Biochemist: The target is a thioredoxin domain-containing protein from Pseudomonadota: MNTNYASTEPSRAEVDGLPGPTLVEFGAPWCGICKAAQPLIAQALDGAKPLRHLKIEDGSGRPLGRSYGIKLWPTLIFLRDGQEVGRLVRPTSVDAISDELTRLAQPA

The starting binder is a nanobody: DVQLVESGGGLVQPGGSLRLSCAASGFTLSTIAMGWFRQAPGKEREFIGAIEGGDGRIFYAVSEKGRFTISRDNSKNTLYLQMNSLRPEDTAVYYCAAEGFSGDDRYPMEYWGQGTLVTVSS

Predicted complex (target, then binder):
């Protein structure tokens, strides 16, 4: 599991080309709601099959978050072969995250 | 040292076809995911399609309408992009790219070729 937000982000084209299941987490290290969500995300990921986890620092003018229409932090984007198949905005339960991860782990 | 070298670009008439090649060295083609991208003048780079390492499953960008086909020749360590029914809006520099071996999620495509120019004149 990734514990640090990346300050350098991949392009949307690069993310679109990622095969299989990917979780993209948008947030910031100073964000209180993001901090509160970290144990929920960690617990859900610990109980799931390993998958690619991109932890992206978002902010004004950052293109990746703008391309996904991110408005609130944290937002979790669930991708299959680079395409969004679900999202959670400010998740408050492990179960909500785990359900999305289980769905993402199933064959398409 | 990993290297990717694209070739096969050039000038083509609308409706024509081209096959681009991406010769890989420094790794075996089937070990990591690879993909094709393009960047038209003044536009953001866009994803075209990719092939997984291992079983070689292929997927394409949602916007692709079936005119482009990816294939791989492991004996030549080469990835191909067959482009058919070319249109002036397909004019771009085409790049192949590959995942890194380090597992660094911050840079999903670590290796890039130099690009090959495709011009579709109208």
């Amino acid at each position: 599991m990734n514990t640090n937000y990346a300050s350098t982000e991949p392009s949307r084209a690069e993310v679109d080309g990622l095969p299989g299941p990917t979780l993209v987490e948008f947030g910031a290290p100073w964000c209180g709601i993001c901090k509160a969500a970290q144990p929920l995300i960690a617990q859900a990921l610990d109980g799931a099959k390993p998958l690619r986890h991109l932890k992206i620092e978002d902010g004004s003018g950052r293109p990746l978050g703008r391309s996904y229409g991110i408005k609130l932090w944290p937002t979790l984007i669930f991708l299959r072969d680079g395409q969004e198949v679900g999202r959670l905005v400010r998740p408050t339960s492990v179960d909500a995250i785990s359900d999305e991860l289980t769905r993402l782990a199933q064959p398409a | 040292d990993v290297q990717l070298v694209e070739s096969g670009g050039g000038l083509v008439q609308p409706g024509g076809s081209l096959r681009l090649s991406c010769a890989a060295s420094g790794f075996t083609l089937s070990t990591i995911a690879m993909g094709w991208f393009r960047q038209a003048p003044g536009k953001e780079r866009e994803f075209i399609g990719a092939i997984e390492g291992g079983d070689g499953r292929i997927f394409y960008a949602v916007s692709e309408k079936g005119r482009f086909t990816i294939s791989r020749d492991n004996s030549k360590n080469t990835l191909y992009l067959q482009m058919n029914s070319l249109r002036p809006e397909d004019t771009a520099v085409y790049y192949c790219a590959a995942e890194g071996f380090s597992g660094d999620d911050r840079y999903p495509m670590e290796y890039w070729g130099q690009g090959t120019l495709v011009t579709v004149s109208s």

How does it sit, numbering each chain sequentially?

Structural biologist: All structures and binding effects here are computed, not measured. The binder's framework residues Phe37, Phe47 and Phe59 cover the target from Ala13 to Pro19, a helix and the following loop, while CDR3 lies around target Pro10 and Glu14. Salt bridges join binder Arg57 to target Asp81 and binder Glu99 to target Arg52.

Biochemist: What does swapping the binder's Phe59 to Ile do?

Structural biologist: Predicted affinity falls sharply. Phe59 lies across target Gly17, Leu18, Pro19 and Asp81, and with isoleucine the binder cannot be placed reliably. A branched side chain probably cannot cover this patch as a flat ring does.

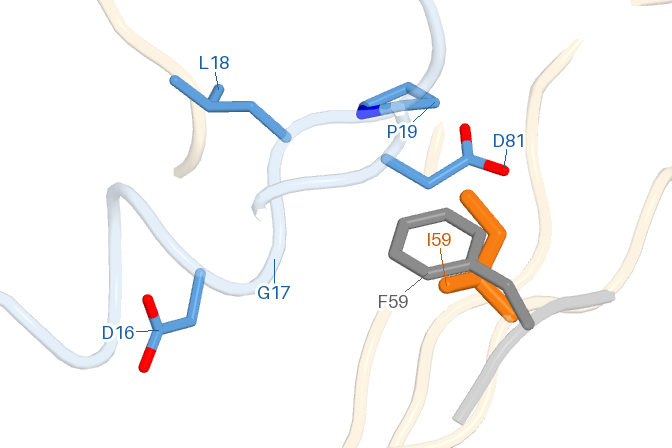
Phe59 to Ile, overlaid on the earlier pose near target Gly17, Pro19 and Asp81, with the old side chain gray, the new orange and target residues blue. Dashes in these pictures mark polar contacts in a single prediction; the text counts only contacts that most of the models share.

Biochemist: And Asp104 to Arg, in CDR3?

Structural biologist: The predicted effect is positive, and this design becomes the running best, the base for subsequent swaps. Neither side chain touches the target steadily, so the contacts don't explain the gain.

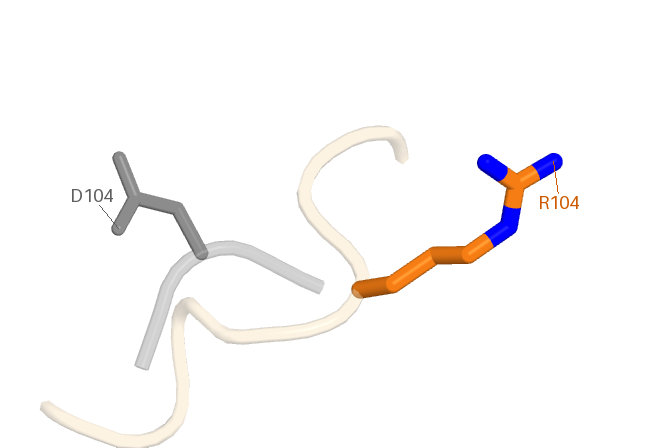
Asp104 to Arg, with the old binder overlaid on the new pose and no target residue close enough to draw.

Biochemist: What about Arg57 to Tyr, in CDR2?

Structural biologist: It is predicted to impair binding severely. Tyrosine has no positive charge to pair with target Asp81, and no convincing arrangement of the complex emerges.

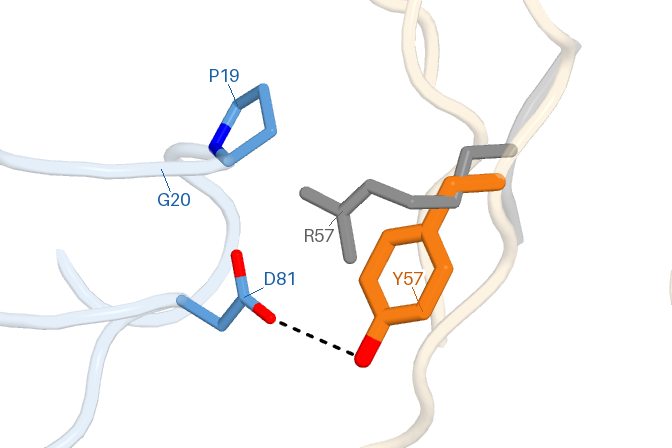
Arg57 to Tyr beside target Pro19, Gly20 and Asp81.

Biochemist: Arg57 to Asn?

Structural biologist: Predicted affinity is far lower than the running best's, and the binder's placement becomes uncertain. Asparagine is polar, but short and neutral, so it cannot reproduce the salt bridge to target Asp81.

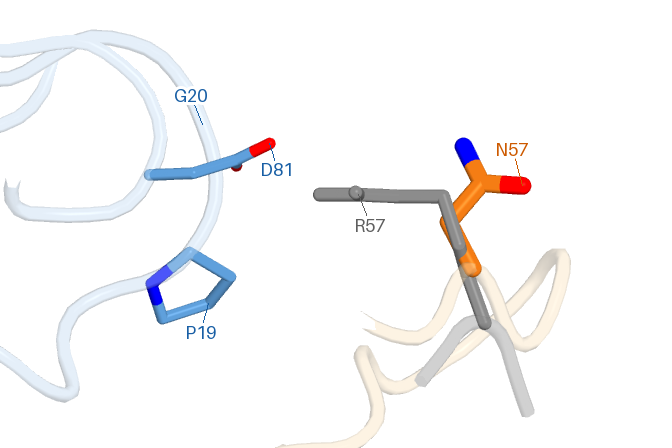
Arg57 to Asn beside target Pro19, Gly20 and Asp81.

Biochemist: How about Phe59 to Arg together with Pro108 to Ile?

Structural biologist: The predicted effect is strongly negative. The design gives up both the ring over target Pro19 and the CDR3 proline resting on target Pro10 and Glu14. It has no dependable pose, and neither swap can be blamed individually.

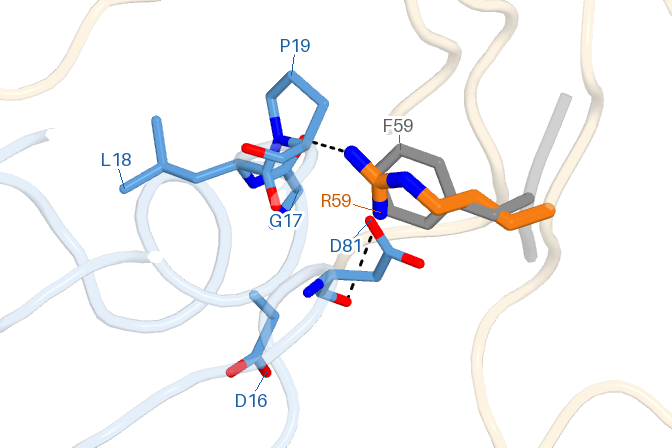
Phe59 to Arg near target Gly17, Pro19 and Asp81.

Biochemist: Arg57 to His with Phe59 to Asn?

Structural biologist: That pair is predicted to be very harmful. Both original residues meet target Asp81, one through charge and one through packing, and without them the binder finds no clear seat.

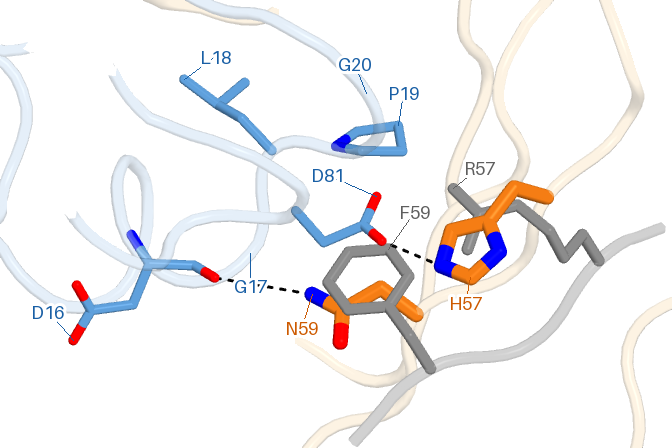
Arg57 to His and Phe59 to Asn near target Gly17, Pro19 and Asp81.

Biochemist: What happens with Arg57 to Thr?

Structural biologist: Predicted affinity falls steeply, leaving no trustworthy pose. Threonine is uncharged and presumably too short to reach target Asp81 as arginine does.

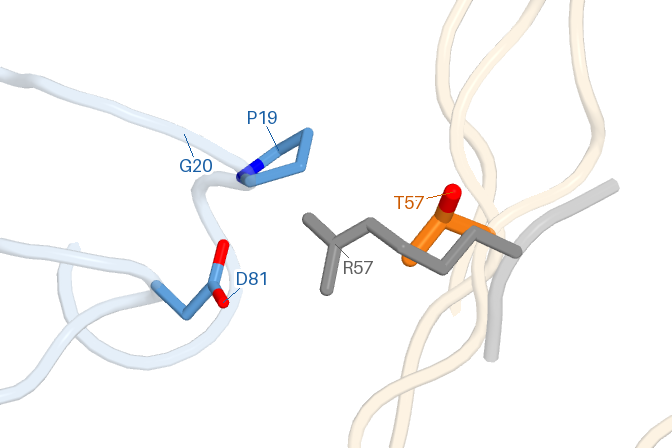
Arg57 to Thr beside target Pro19, Gly20 and Asp81.

Biochemist: And Phe59 to Asn alone?

Structural biologist: Alone, it is predicted to impair binding greatly. The binder cannot be positioned with confidence even with Arg57 present, which suggests that the ring's packing on target Gly17 through Pro19 matters in its own right.

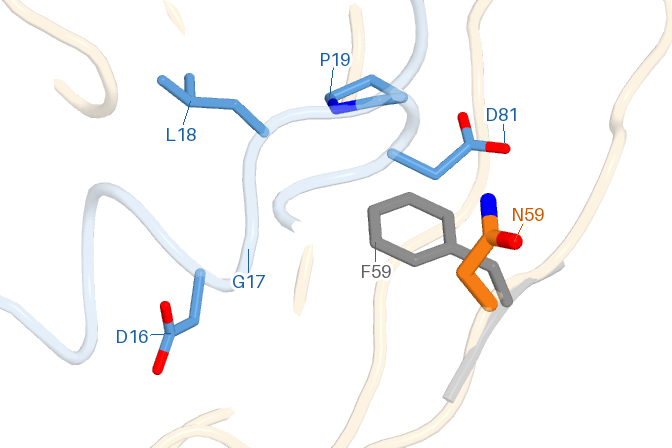
Phe59 to Asn near target Gly17, Leu18 and Pro19.

Biochemist: How does Tyr107 to Phe fare, in CDR3?

Structural biologist: It is predicted to be harmless, with no real gain. Tyr107 has no steady contact in the running best, whereas phenylalanine lies against target Thr8, Glu9 and Pro10, and binder Arg45 now meets target Ala13. Added contacts need not make a better design, and tyrosine stays.

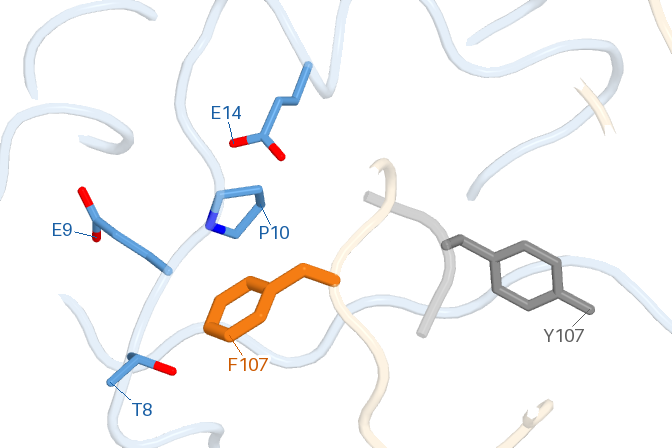
Tyr107 to Phe near target Thr8, Glu9 and Pro10, with the old binder overlaid on the new pose.

Biochemist: Arg57 to Lys?

Structural biologist: Predicted affinity is much lower, and the pose is unresolved. Lysine keeps the positive charge, so the bridge to target Asp81 probably also depends on arginine's longer reach or its forked, hydrogen-bonding tip.

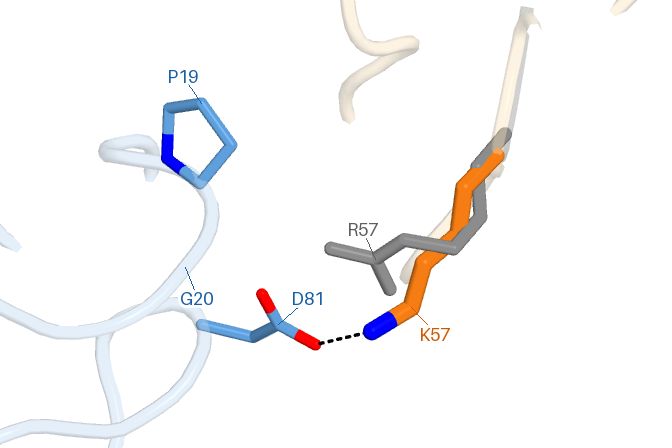
Arg57 to Lys beside target Pro19, Gly20 and Asp81.

Biochemist: What about Arg57 to His with Tyr107 to Trp?

Structural biologist: The predicted effect is negative. Histidine makes a hydrogen bond to target Asp81 in place of the salt bridge, while tryptophan, unlike the loose tyrosine, settles against target Ala6, Glu9, Pro10 and Leu54. That packing may not repay the lost bridge, though neither swap is seen alone.

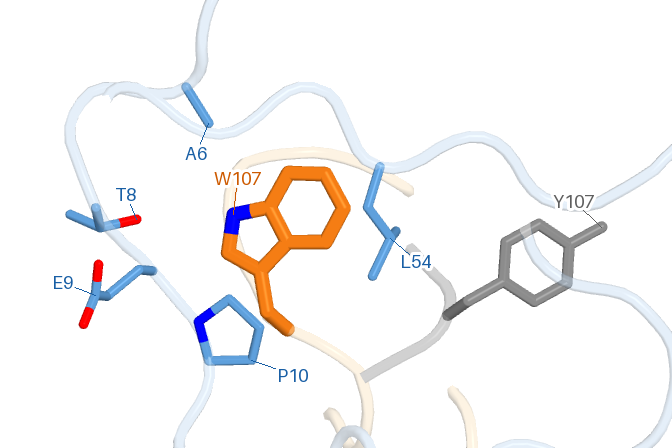
Tyr107 to Trp near target Ala6, Pro10 and Leu54, with the old binder overlaid on the new pose.

Biochemist: And Met109 to Phe, in CDR3?

Structural biologist: Predicted affinity rises. Methionine only grazes target Glu14 and Gly17, while phenylalanine rests against both. Glycine has no side chain, so it plausibly leaves a flat spot on the helix that suits a ring. Phe109 joins Arg104 in the running best.

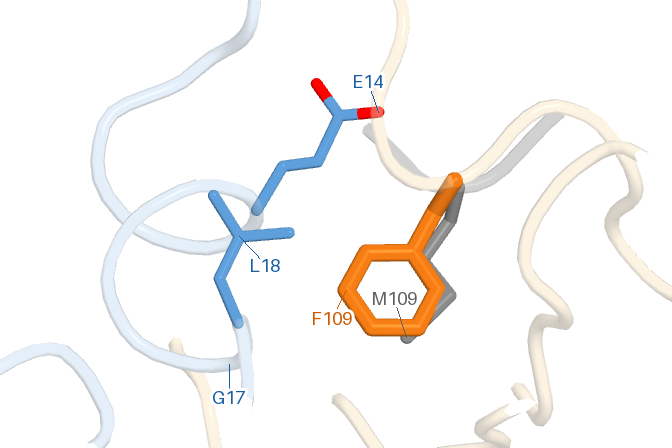
Met109 to Phe beside target Glu14, Gly17 and Leu18.

Biochemist: Then Phe109 to Asn?

Structural biologist: It is predicted to be highly harmful. The ring on target Glu14 and Gly17 is gone, and no reliable complex takes shape. A small polar amide is probably a poor cover for that surface.

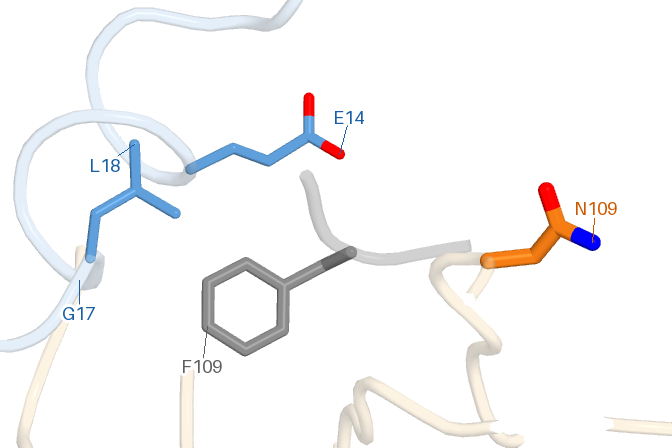
Phe109 to Asn, overlaid on the earlier pose beside target Glu14, Gly17 and Leu18.

Biochemist: What does Arg106 to Glu do, in the same loop?

Structural biologist: Predicted affinity is about unchanged. Arginine has no stable partner on the target, while glutamate touches target Thr8. Binder Asp105 gains a hydrogen bond to target Asn2, but binder Phe59 loses contact with target Leu18. These shifts may cancel, and Arg106 stays.

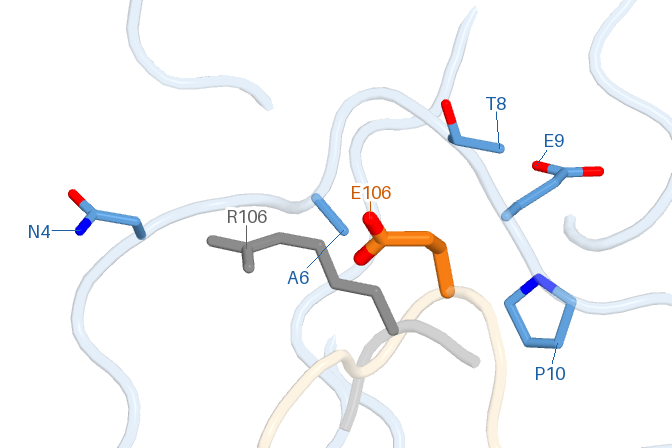
Arg106 to Glu near target Ala6, Thr8 and Glu9.

Biochemist: Glu52 to Lys, in CDR2, with Pro108 to Asp?

Structural biologist: Together they are predicted to impair binding badly. In the running best, Glu52 touches target Pro19 and Pro108 sits on target Pro10 and Leu18; this design has no credible pose. A charge on that nonpolar patch could be costly, but lysine may contribute too.

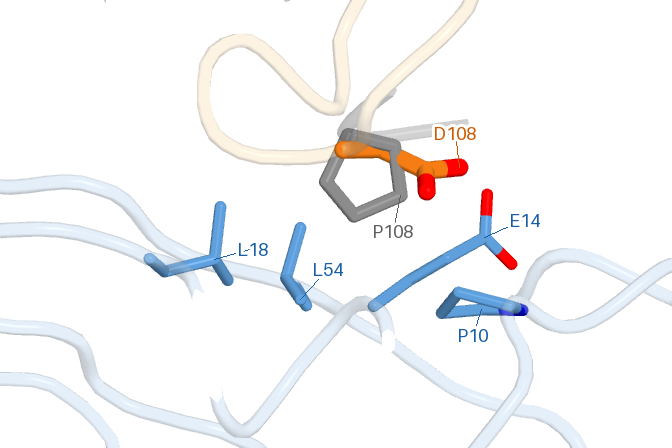
Pro108 to Asp, overlaid on the earlier pose near target Pro10, Glu14 and Leu18.

Biochemist: Glu52 to Phe with Glu99 to Gln?

Structural biologist: Predicted affinity falls. Phenylalanine extends the contact from target Pro19 to Gly20 and Asp81, but glutamine in CDR3 merely brushes target Arg52, where glutamate forms a salt bridge. Losing that bridge is a plausible cause, though the pair leaves this open.

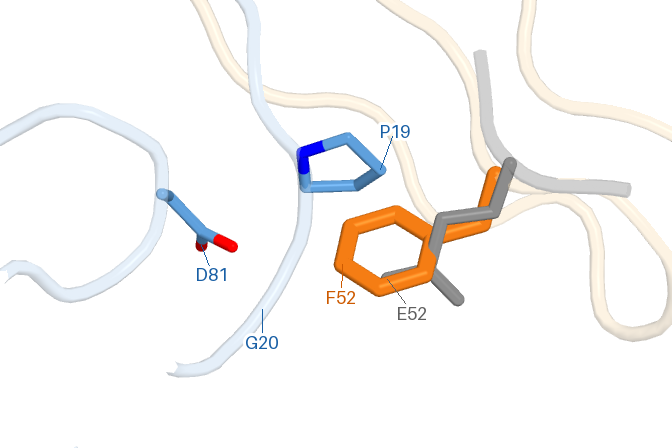
Glu52 to Phe beside target Pro19, Gly20 and Asp81.

Biochemist: And Glu52 to Ser with Glu110 to Gly?

Structural biologist: The pair is predicted to improve binding, and both enter the running best. Serine keeps the contact with target Pro19 while removing a negative charge near target Asp81, which may relieve repulsion. Position 110, in CDR3, has no steady target contact before or after, but neither swap can be credited alone.

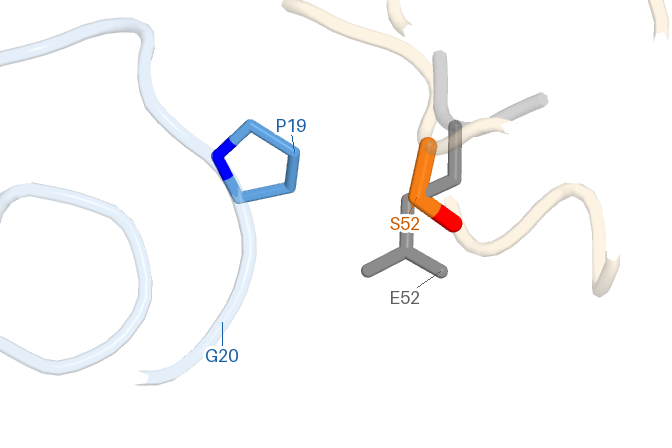
Glu52 to Ser beside target Pro19 and Gly20.

Biochemist: Which design is best overall?

Structural biologist: The one carrying Ser52, Arg104, Phe109 and Gly110. Its predicted affinity is far higher than the starting design's, with moderate confidence in the modelled interface. Its sequence is: DVQLVESGGGLVQPGGSLRLSCAASGFTLSTIAMGWFRQAPGKEREFIGAISGGDGRIFYAVSEKGRFTISRDNSKNTLYLQMNSLRPEDTAVYYCAAEGFSGRDRYPFGYWGQGTLVTVSS

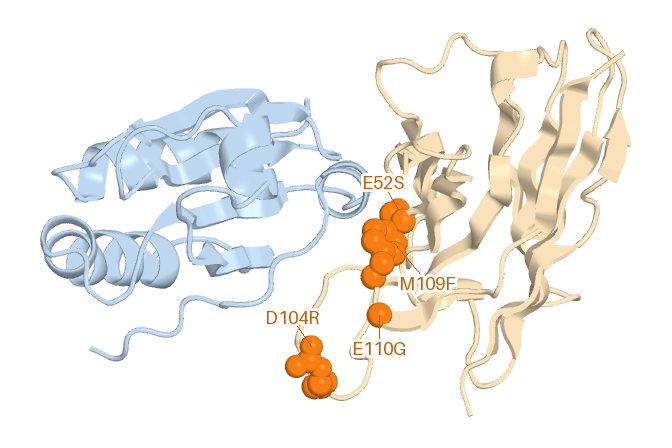
The whole final complex, with the target pale blue, the binder pale orange and side chains that differ from the start as orange spheres.

Biochemist: So what does this target want from a binder?

Structural biologist: The predictions favor aromatic rings over the target's stretch from Ala13 to Pro19, particularly binder Phe59 and Phe109. Binder Phe37, Phe47 and Trp112 lie there too, but are never varied. They also favor arginine specifically at binder position 57, facing target Asp81. On the weaker evidence of paired swaps, they favor keeping Glu99 opposite target Arg52, keeping Pro108 against target Pro10 and Leu18, and using a small neutral residue at 52. Arg104 and Gly110 belong to the best design without a contact to explain them. The predictions argue against replacing Arg57, even with lysine, removing the ring at 59, or putting a small polar side chain at 109.